The starting design was an antibody Fv, a paired heavy and light chain, set against the bacterial RNA-binding protein YhbY. Its light chain and third heavy loop covered a partly hydrophobic patch, while arginines from both chains reached the acidic face of a helix. All structures and binding outcomes here were computed by a model, and none was measured.

Target: MQLAGFQRKHLKGLAHGLKPIVFVGKEGLTDPVHDAVEEALLGHELIKVRFLDFKDQRKDLAEKLAKKSQSALVGMIGHLAILYRPHPEPEHRRVELPTKKDKKEKKKDK

Starting design: VH: DVKLQESGGGLVQPGGSLKLSCAASGFTLSSGGNSWVRQTPEKRLEWVAYINYSGDRTYYPDTVKGRFTISRDNAKNTLYLQMNSLKEDTAMYYCARLQYTYDYNTYDSVWGAGTTVTVSS VL: DIQMTQSPSSLSASLGGKVTITCKASQDIHELLAWYQHKPGKGPRLLIHYADNLQPGIPSRFSGSGSGRDYSFSISNLEPEDIATYYCLQNFLYRTFGGGTKLEIK

Computed backbone of the complex, before any changes:
């Protein structure tokens, strides 16, 4: 899943106040971790994952999580990864992504 | 109106089998993960089965693994629990939607009223 | 498997009083802990998630706290409708409930 730069900025802003709800311990990307990521993305669409270990590997692991869950890696903040995936059913989507039209209108108003 | 309703409980002999059903209304079961949770006569709550959004992952604690099978029929919007080789499984069985969410600063928790299973000779 | 040890198993208190229930996890669960109220004939009701986050519509006389392995749940200004069994739930690694606490009001 690909995101435009202004969409990443928007999602990072929304994620600022979120607490992590998925944790990756020293055992790495286990099946329970993948299940936790899937459940969290369905319930929230935008989540933080906290790495409890893996100092230099965190970004690579976050990219593997994003690929496996078919989500976007929005960014990293230290040991936190921000993942985004809209709910498969449009009527259950809660996170609104700005479009080119929304960006143009926001820039015009400001 | 969001609702879960269990059925299929009853009296069964040790070693027997029973299949529970849970009908959902007001929401789509396949929009997230679904669980079975039981309350034992000692009033303990035990999470006994889980099926994810797509249905390709299921999970069971060791106490029921190999004996219980969770499944979902999306066309009927119904969750099932097949229970085989019954033994110390007497309990009130609940189906539940237990799904973590931060949108409303909540953890989603939708439960039925339960159905009773009694294993006795 | 993560084990949850909940104490006490039962308690009795006066209307208007305060009670405290504790749960101890067998390992650090990073505040991924919820508190449930259960009354006969109904499914459990979620009160608190993420250790201290009160669910919408739940009175502020319910509260939670804790970190690491050690968590507490309190009810102040006890009311007759608080008669129930209370459970903690960890959702850090799958799901494990505490043994439950039966609350009676004398």
């Amino acid at each position: 899943m690909q995101l435009a730069g202004f969409q990443r900025k928007h999602l990072k802003g929304l994620a600022h106040g979120l607490k992590p709800i998925v944790f990756v311990g020293k055992e790495g990307l286990t099946d329970p971790v993948h299940d936790a990521v899937e459940e969290a993305l369905l319930g929230h669409e935008l989540i933080k994952v906290r790495f409890l270990d893996f100092k230099d590997q965190r970004k690579d692991l976050a990219e593997k999580l994003a690929k496996k869950s078919q989500s976007a890696l929005v960014g990293m903040i230290g040991h936190l990864a921000i993942l985004y995936r809209p709910h498969p059913e449009p009527e259950h989507r809660r996170v609104e992504l700005p479009t080119k039209k929304d960006k143009k209108e926001k820039k015009k108003d400001k | 109106d969001v609702k879960l309703q269990e059925s299929g409980g009853g009296l069964v002999q040790p070693g027997g089998s029973l299949k529970l059903s849970c009908a959902a209304s007001g929401f789509t079961l396949s929009s997230g993960g679904n669980s079975w949770v039981r309350q034992t006569p000692e009033k303990r709550l035990e999470w006994v089965a889980y099926i994810n959004y797509s249905g390709d992952r299921t999970y069971y604690p060791d106490t029921v693994k190999g004996r219980f099978t969770i499944s979902r029929d999306n066309a009927k919007n119904t969750l099932y629990l097949q229970m085989n080789s019954l033994k110390e499984d007497t309990a009130m069985y609940y189906c539940a939607r237990l799904q973590y969410t931060y949108d409303y600063n909540t953890y989603d928790s939708v439960w039925g009223a339960g159905t009773t299973v009694t294993v006795s000779s | 498997d993560i084990q949850m040890t909940q104490s006490p198993s039962s308690l009795s208190a006066s209307l208007g009083g305060k009670v405290t229930i504790t749960c101890k996890a067998s390992q650090d669960i990073h505040e991924l802990l919820a508190w449930y109220q259960h009354k006969p004939g109904k499914g459990p009701r979620l009160l608190i998630h993420y250790a201290d986050n009160l669910q919408p519509g739940i009175p502020s006389r319910f509260s939670g706290s804790g970190s690491g392995r050690d968590y507490s749940f309190s009810i102040s200004n006890l009311e007759p409708e608080d008669i129930a069994t209370y459970y903690c739930l960890q959702n850090f690694l799958y799901r494990t409930f505490g043994g439950g606490t039966k609350l009676e009001i004398k």

Numbering runs sequentially along each chain, not by an antibody scheme. Binder residues are labelled heavy or light, and the rest belong to the target. Each mutant was built on the template, the best design up to that point.

The first mutant had glutamate in place of heavy Leu98, which grazed Glu39, and phenylalanine in place of heavy Tyr102, which lay against Leu18, Lys19, Ile21 and His44 and made a backbone hydrogen bond to His44. It was predicted to be a weaker binder than the template. No reliable pose emerged. A new carboxylate near Glu39 may have been repelled, but the two edits could not be separated.

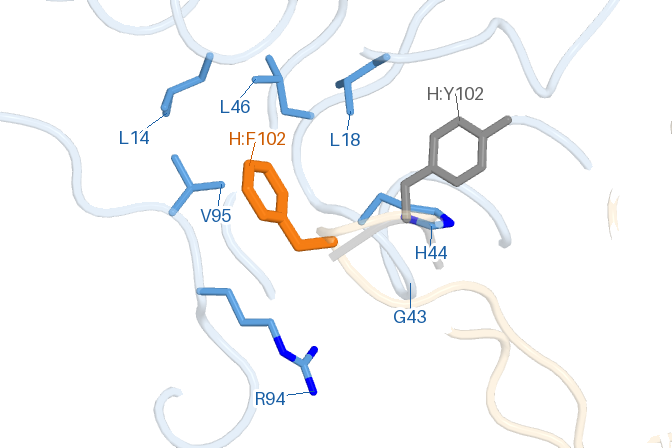
Phenylalanine in place of heavy Tyr102 near Leu18, His44 and Arg94, with the old side chain gray, the new one orange and target residues blue. Here and below, any dashes link polar atoms that lie close in one sampled model; the text goes by what most predictions agree on, which may be fewer bonds.

Next came glutamine in place of heavy Asp103, which only brushed Arg94. This mutant roughly matched the template in predicted binding. The glutamine rested on Leu18, while light Asp52 lost its salt bridge with Lys19, so gain and loss may have cancelled.

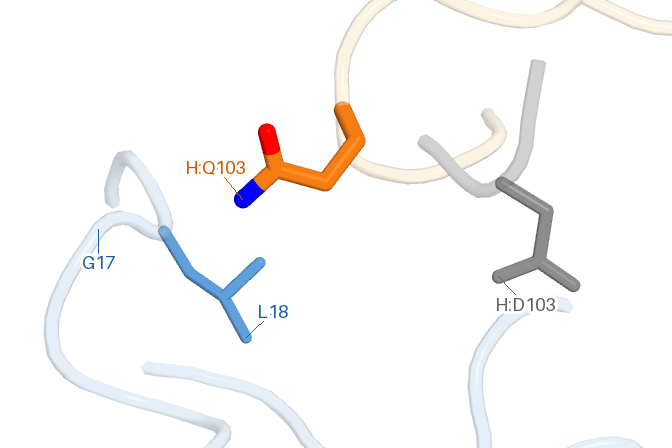
Glutamine in place of heavy Asp103, with Gly17 and Leu18.

Glutamine was then tried in place of heavy Tyr102, the ring spanning Leu18, Lys19, Ile21 and His44. Modelled binding held about steady. The backbone bond to His44 survived, but the pose shifted: heavy Gly33 and heavy Asn52 gained hydrogen bonds to Glu39 and Asp35, while heavy Ser31 let go of His87 and light Leu32 of Ile21. The ring appeared dispensable.

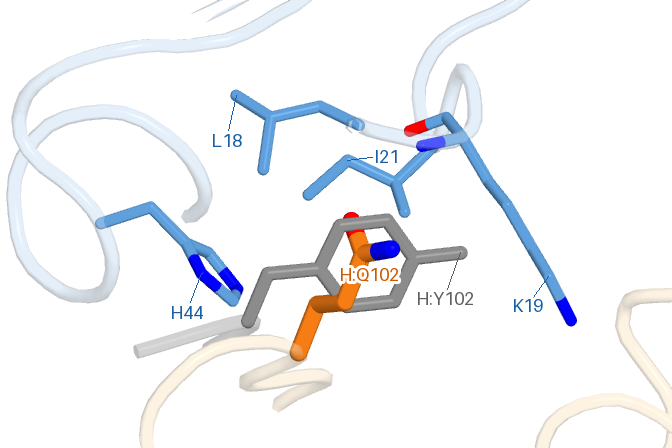
Glutamine in place of heavy Tyr102, with Leu18, Lys19, Ile21 and His44.

Another mutant combined serine in place of heavy Leu98, at the edge of Glu39, with phenylalanine in place of light Tyr50, which covered Lys19, Pro20 and Ile21 and hydrogen-bonded to the Pro20 backbone. The pair sharply reduced predicted binding. The model found no dependable pose. Phenylalanine lacks the hydroxyl for that bond, though the serine may also have contributed.

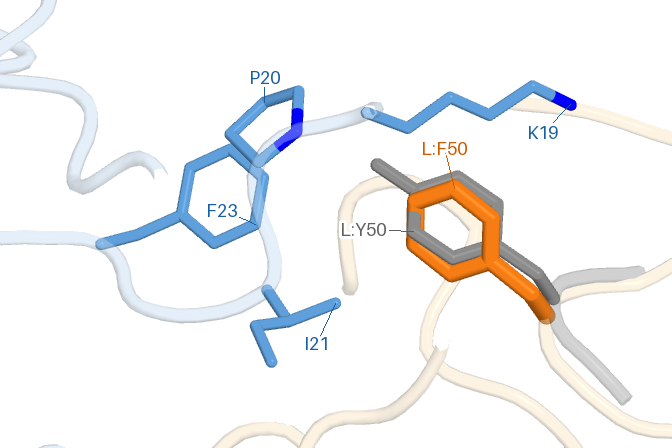
Phenylalanine in place of light Tyr50, with Lys19, Pro20, Ile21 and Phe23.

Tryptophan in place of heavy Asp103, which skimmed Arg94, was paired with glutamate in place of light Tyr50, the ring over Lys19 to Ile21. The takeaway was that computed binding deteriorated badly. With no settled pose, neither the added bulk nor the lost ring could be singled out.

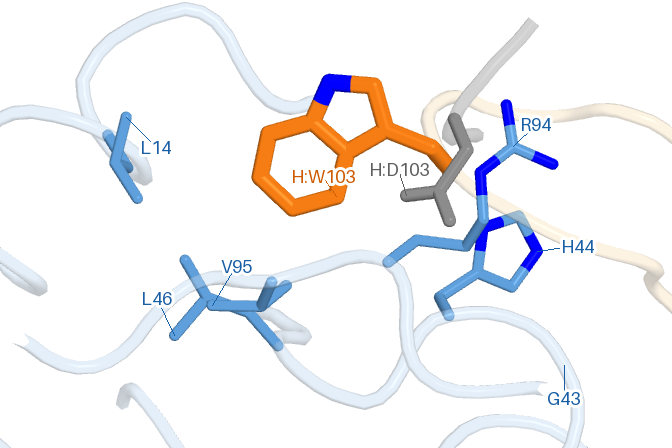
Tryptophan in place of heavy Asp103, near His44, Leu46 and Arg94.

A single edit followed: serine in place of light Tyr50, the partner of Lys19, Pro20 and Ile21. The model made this a far looser binder, and could not place it with confidence. Serine keeps a hydroxyl but is probably too short to cover that loop or reach its backbone.

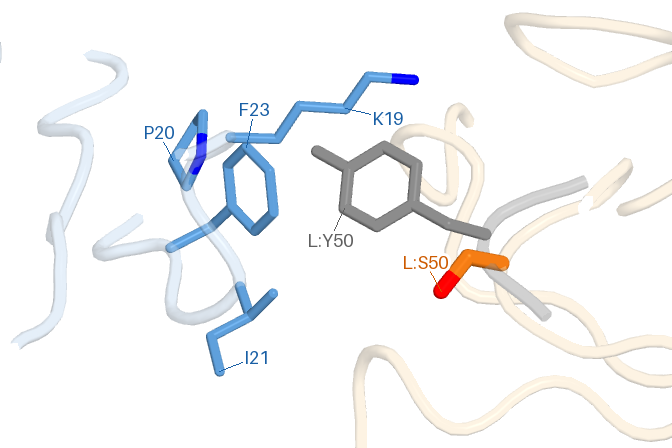
Serine in place of light Tyr50, with Lys19, Pro20, Ile21 and Phe23.

The next mutant had tryptophan in place of heavy Tyr100, which leaned on Ile21. It was predicted to be a stronger binder and became the template. Tryptophan kept the Ile21 contact, although heavy Tyr102 came off Lys19. The broader ring plausibly buried more hydrophobic surface.

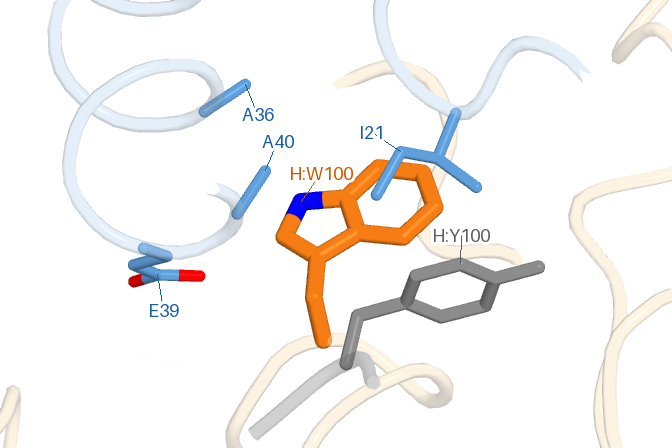
Tryptophan in place of heavy Tyr100, with Ile21, Ala36, Glu39 and Ala40.

Phenylalanine in place of heavy Tyr102, whose backbone bonded to His44, was combined with isoleucine in place of light His30, which touched Phe23 and Leu52. This mutant fell far short of the template in predicted binding. Its pose was uncertain. A branched side chain may suit Phe23 less than a flat ring, but both mutants carrying heavy Phe102 had now lost ground, leaving the cause open.

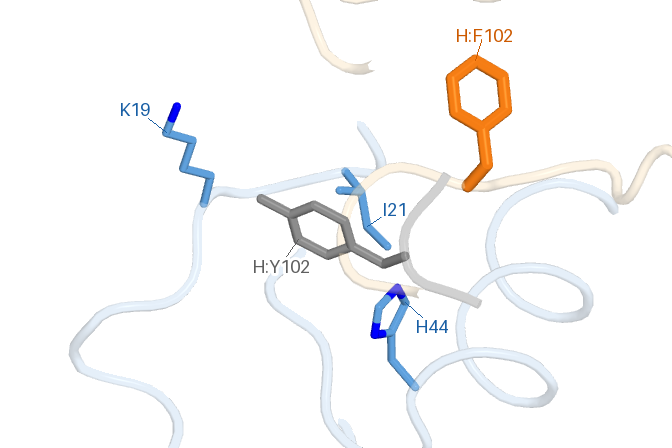
Phenylalanine in place of heavy Tyr102, with Lys19, Ile21 and His44.

Then came asparagine in place of heavy Arg57, which formed a salt bridge with Asp35 but lay near the like charge of Lys68. Alongside it was phenylalanine in place of light Tyr50, which contacted Lys19, Ile21 and the Pro20 backbone. Modelled binding dropped steeply, and no trustworthy pose remained. Each edit removed a polar anchor, so either could have mattered.

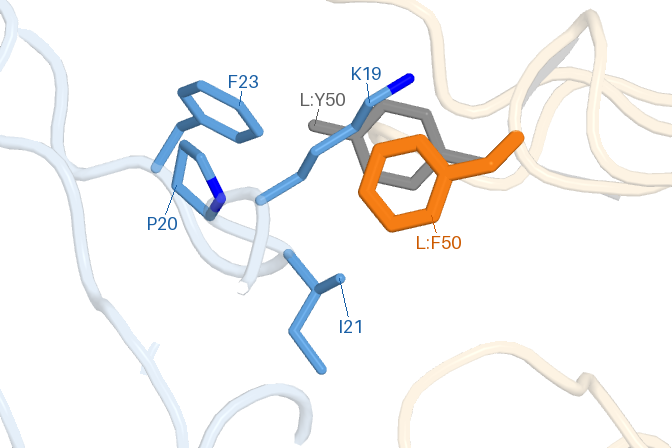
Phenylalanine in place of light Tyr50, beside Lys19, Pro20, Ile21 and Phe23.

Serine in place of light Tyr50, still lying on Lys19 and Ile21 and bonded to Pro20, was revisited on the tryptophan template. The edit reduced predicted binding. Serine made no lasting contact, while heavy Tyr50 picked up Asp35 and heavy Arg57 picked up His34. Those gains apparently did not repay the loss.

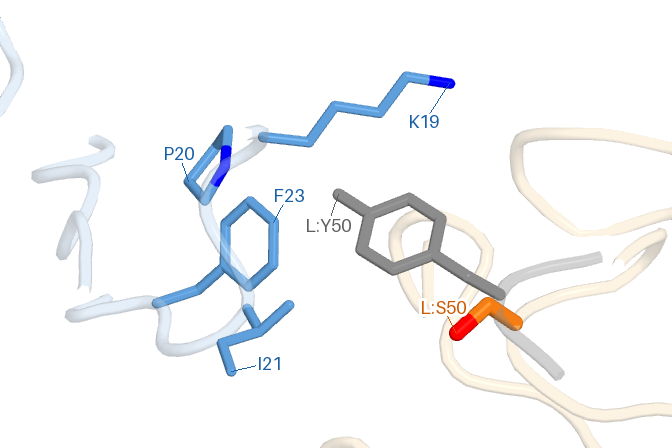
Serine in place of light Tyr50, beside Lys19, Pro20, Ile21 and Phe23.

The following mutant had tryptophan in place of light Leu32, which sat on Ile21 and Phe23, and histidine in place of light Arg95, the salt-bridge partner of Glu39. The upshot was a severe deterioration in computed binding. No convincing pose was found. Tryptophan may have crowded the patch, and histidine, shorter and mostly neutral, would be a poor match for Glu39.

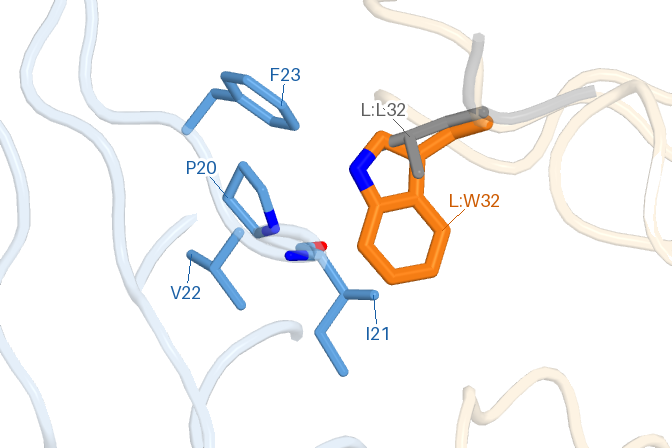
Tryptophan in place of light Leu32, with Pro20, Ile21, Val22 and Phe23.

Asparagine then went in place of heavy Tyr102, which held His44 through a backbone bond. The mutant was expected to bind about as tightly as the template. Asparagine kept that bond and touched Ile21, again suggesting that the ring was unnecessary.

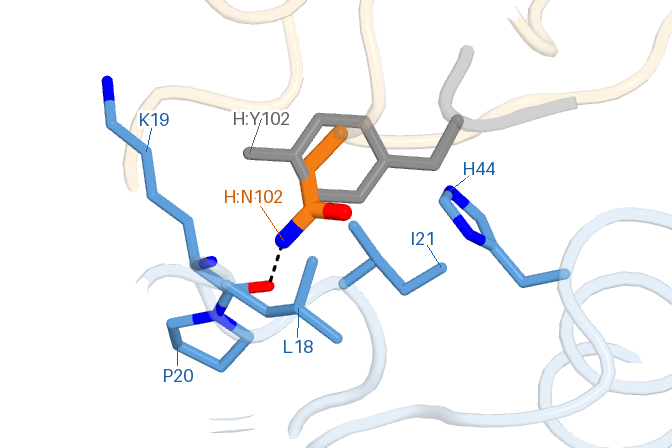
Asparagine in place of heavy Tyr102, with Leu18, Ile21 and His44.

Alanine in place of heavy Gly32, just within reach of Leu42, came with threonine in place of light Tyr50, the contact for Lys19, Pro20 and Ile21. This was predicted to be a roughly equally effective binder, and the template stayed. Alanine still only grazed Leu42, and threonine held no stable contact. Heavy Arg57 gained a bond to the Asp31 backbone, while heavy Trp100 left Ile21. Light Tyr50 thus seemed replaceable in this setting, though the contacts did not clearly explain why.

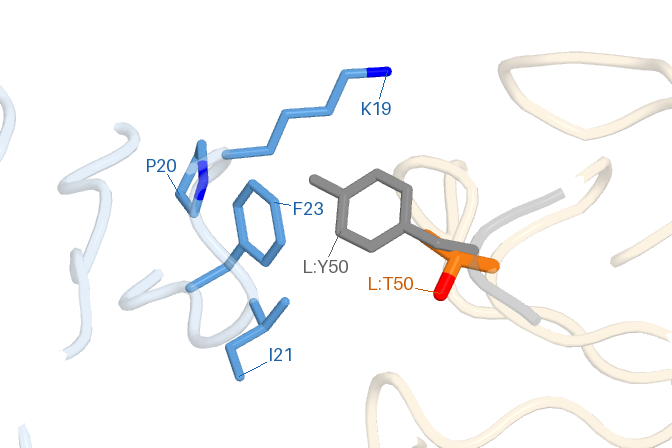
Threonine in place of light Tyr50, with Lys19, Pro20, Ile21 and Phe23.

Next was isoleucine in place of heavy Gly33, which had no consistent target contact. This mutant outperformed the template in predicted binding and replaced it. The isoleucine had no consistent contact either, so the interface offered no explanation, although replacing glycine may have stiffened the loop.

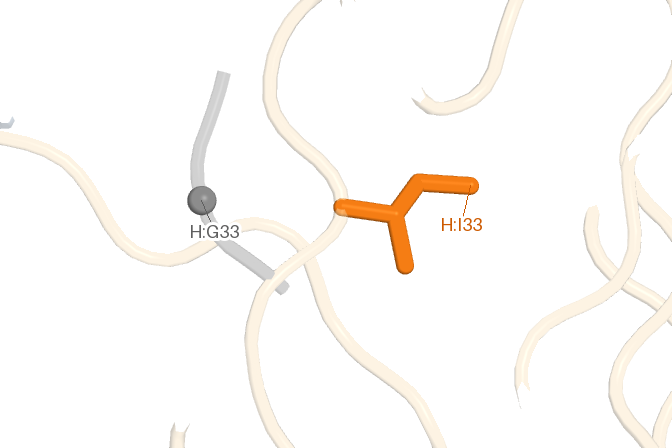
Isoleucine in place of heavy Gly33, with no target residue near enough to draw.

Glycine in place of heavy Tyr102, now resting on Leu18 and His44, was tried with leucine in place of light Phe92, which lay against Phe23. Modelled binding rose, and both edits were carried forward. The glycine formed a backbone-to-backbone hydrogen bond with Gly43, and the leucine stayed on Phe23. Glycine may have let the loop approach more closely, but neither edit was tested alone.

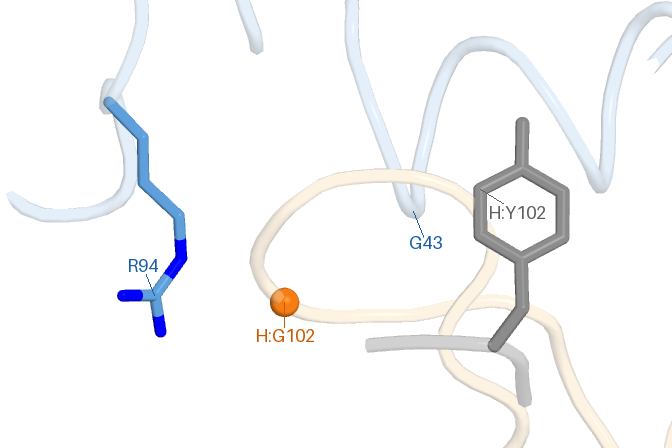
Glycine in place of heavy Tyr102, with Gly43 and Arg94.

Methionine in place of heavy Leu98 came with phenylalanine in place of heavy Tyr107, both old residues only skirting Glu39. Together they boosted predicted binding and were kept. Neither new side chain held the target steadily. However, heavy Tyr104 gained Ile47 and a bond to the Lys48 backbone, and heavy Asn105 made a backbone bond to His44, while light Tyr50 left Ile21. The pair probably acted indirectly, by reseating the third heavy loop.

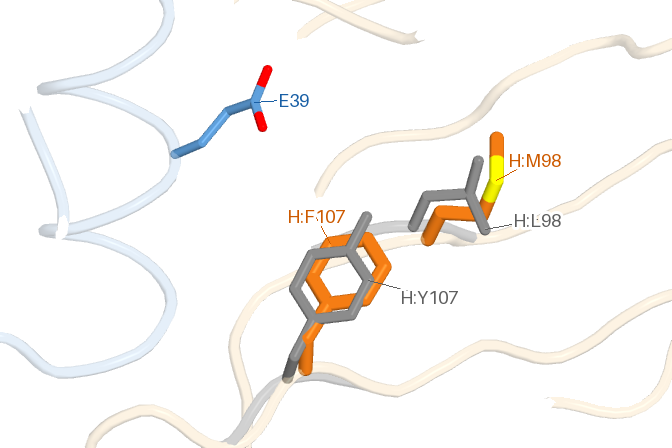
Methionine in place of heavy Leu98 and phenylalanine in place of heavy Tyr107, with Glu39.

That mutant was the best overall, with a confidently modelled interface and far better predicted binding than the start. It carried heavy Ile33, Met98, Trp100, Gly102 and Phe107, and light Leu92.

Final design: VH: DVKLQESGGGLVQPGGSLKLSCAASGFTLSSGINSWVRQTPEKRLEWVAYINYSGDRTYYPDTVKGRFTISRDNAKNTLYLQMNSLKEDTAMYYCARMQWTGDYNTFDSVWGAGTTVTVSS VL: DIQMTQSPSSLSASLGGKVTITCKASQDIHELLAWYQHKPGKGPRLLIHYADNLQPGIPSRFSGSGSGRDYSFSISNLEPEDIATYYCLQNLLYRTFGGGTKLEIK

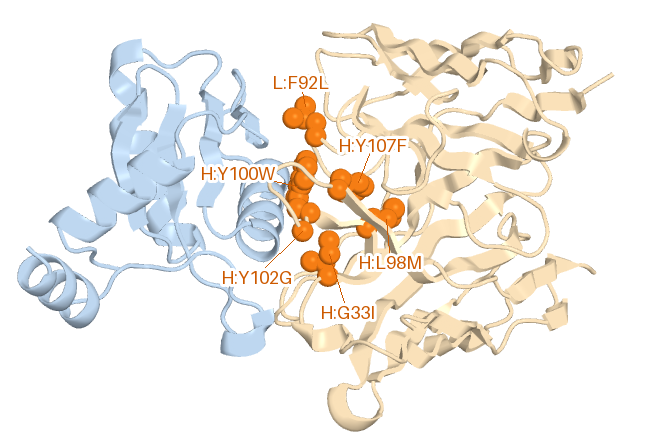
The final complex, with the target pale blue, the binder pale orange and the side chains changed from the start as orange spheres.

For this target, the predictions favor hydrophobic cover over Ile21 and Phe23. Heavy Trp100 supplied a broad ring across Ile21, Glu39, Ala40 and His44, with light Leu32, light Leu92 and the ring of light His30 around Phe23. They also favor keeping positive charge opposite the acidic helix, with heavy Arg57 on Asp35 and light Arg95 on Glu39, although each was only replaced alongside another edit. Light Leu93 and light Tyr94 covered Pro32, and heavy Tyr53 covered Leu42 and Pro88.

In the third heavy loop, the predictions favor glycine at heavy 102, at least with light Leu92. In the final model its backbone bonded to Arg94, heavy Asp103 formed a salt bridge there, and heavy Tyr104 spanned Leu18, Lys19, His44 and Ile47. Beside the interface, they favor hydrophobic residues at heavy 33, 98 and 107.

Tyrosine remained the safest choice at light 50, where serine lowered predicted binding on both templates. On the weaker evidence of paired edits, the predictions also argue against polar residues at heavy 98, phenylalanine at heavy 102 and extra bulk at light 32.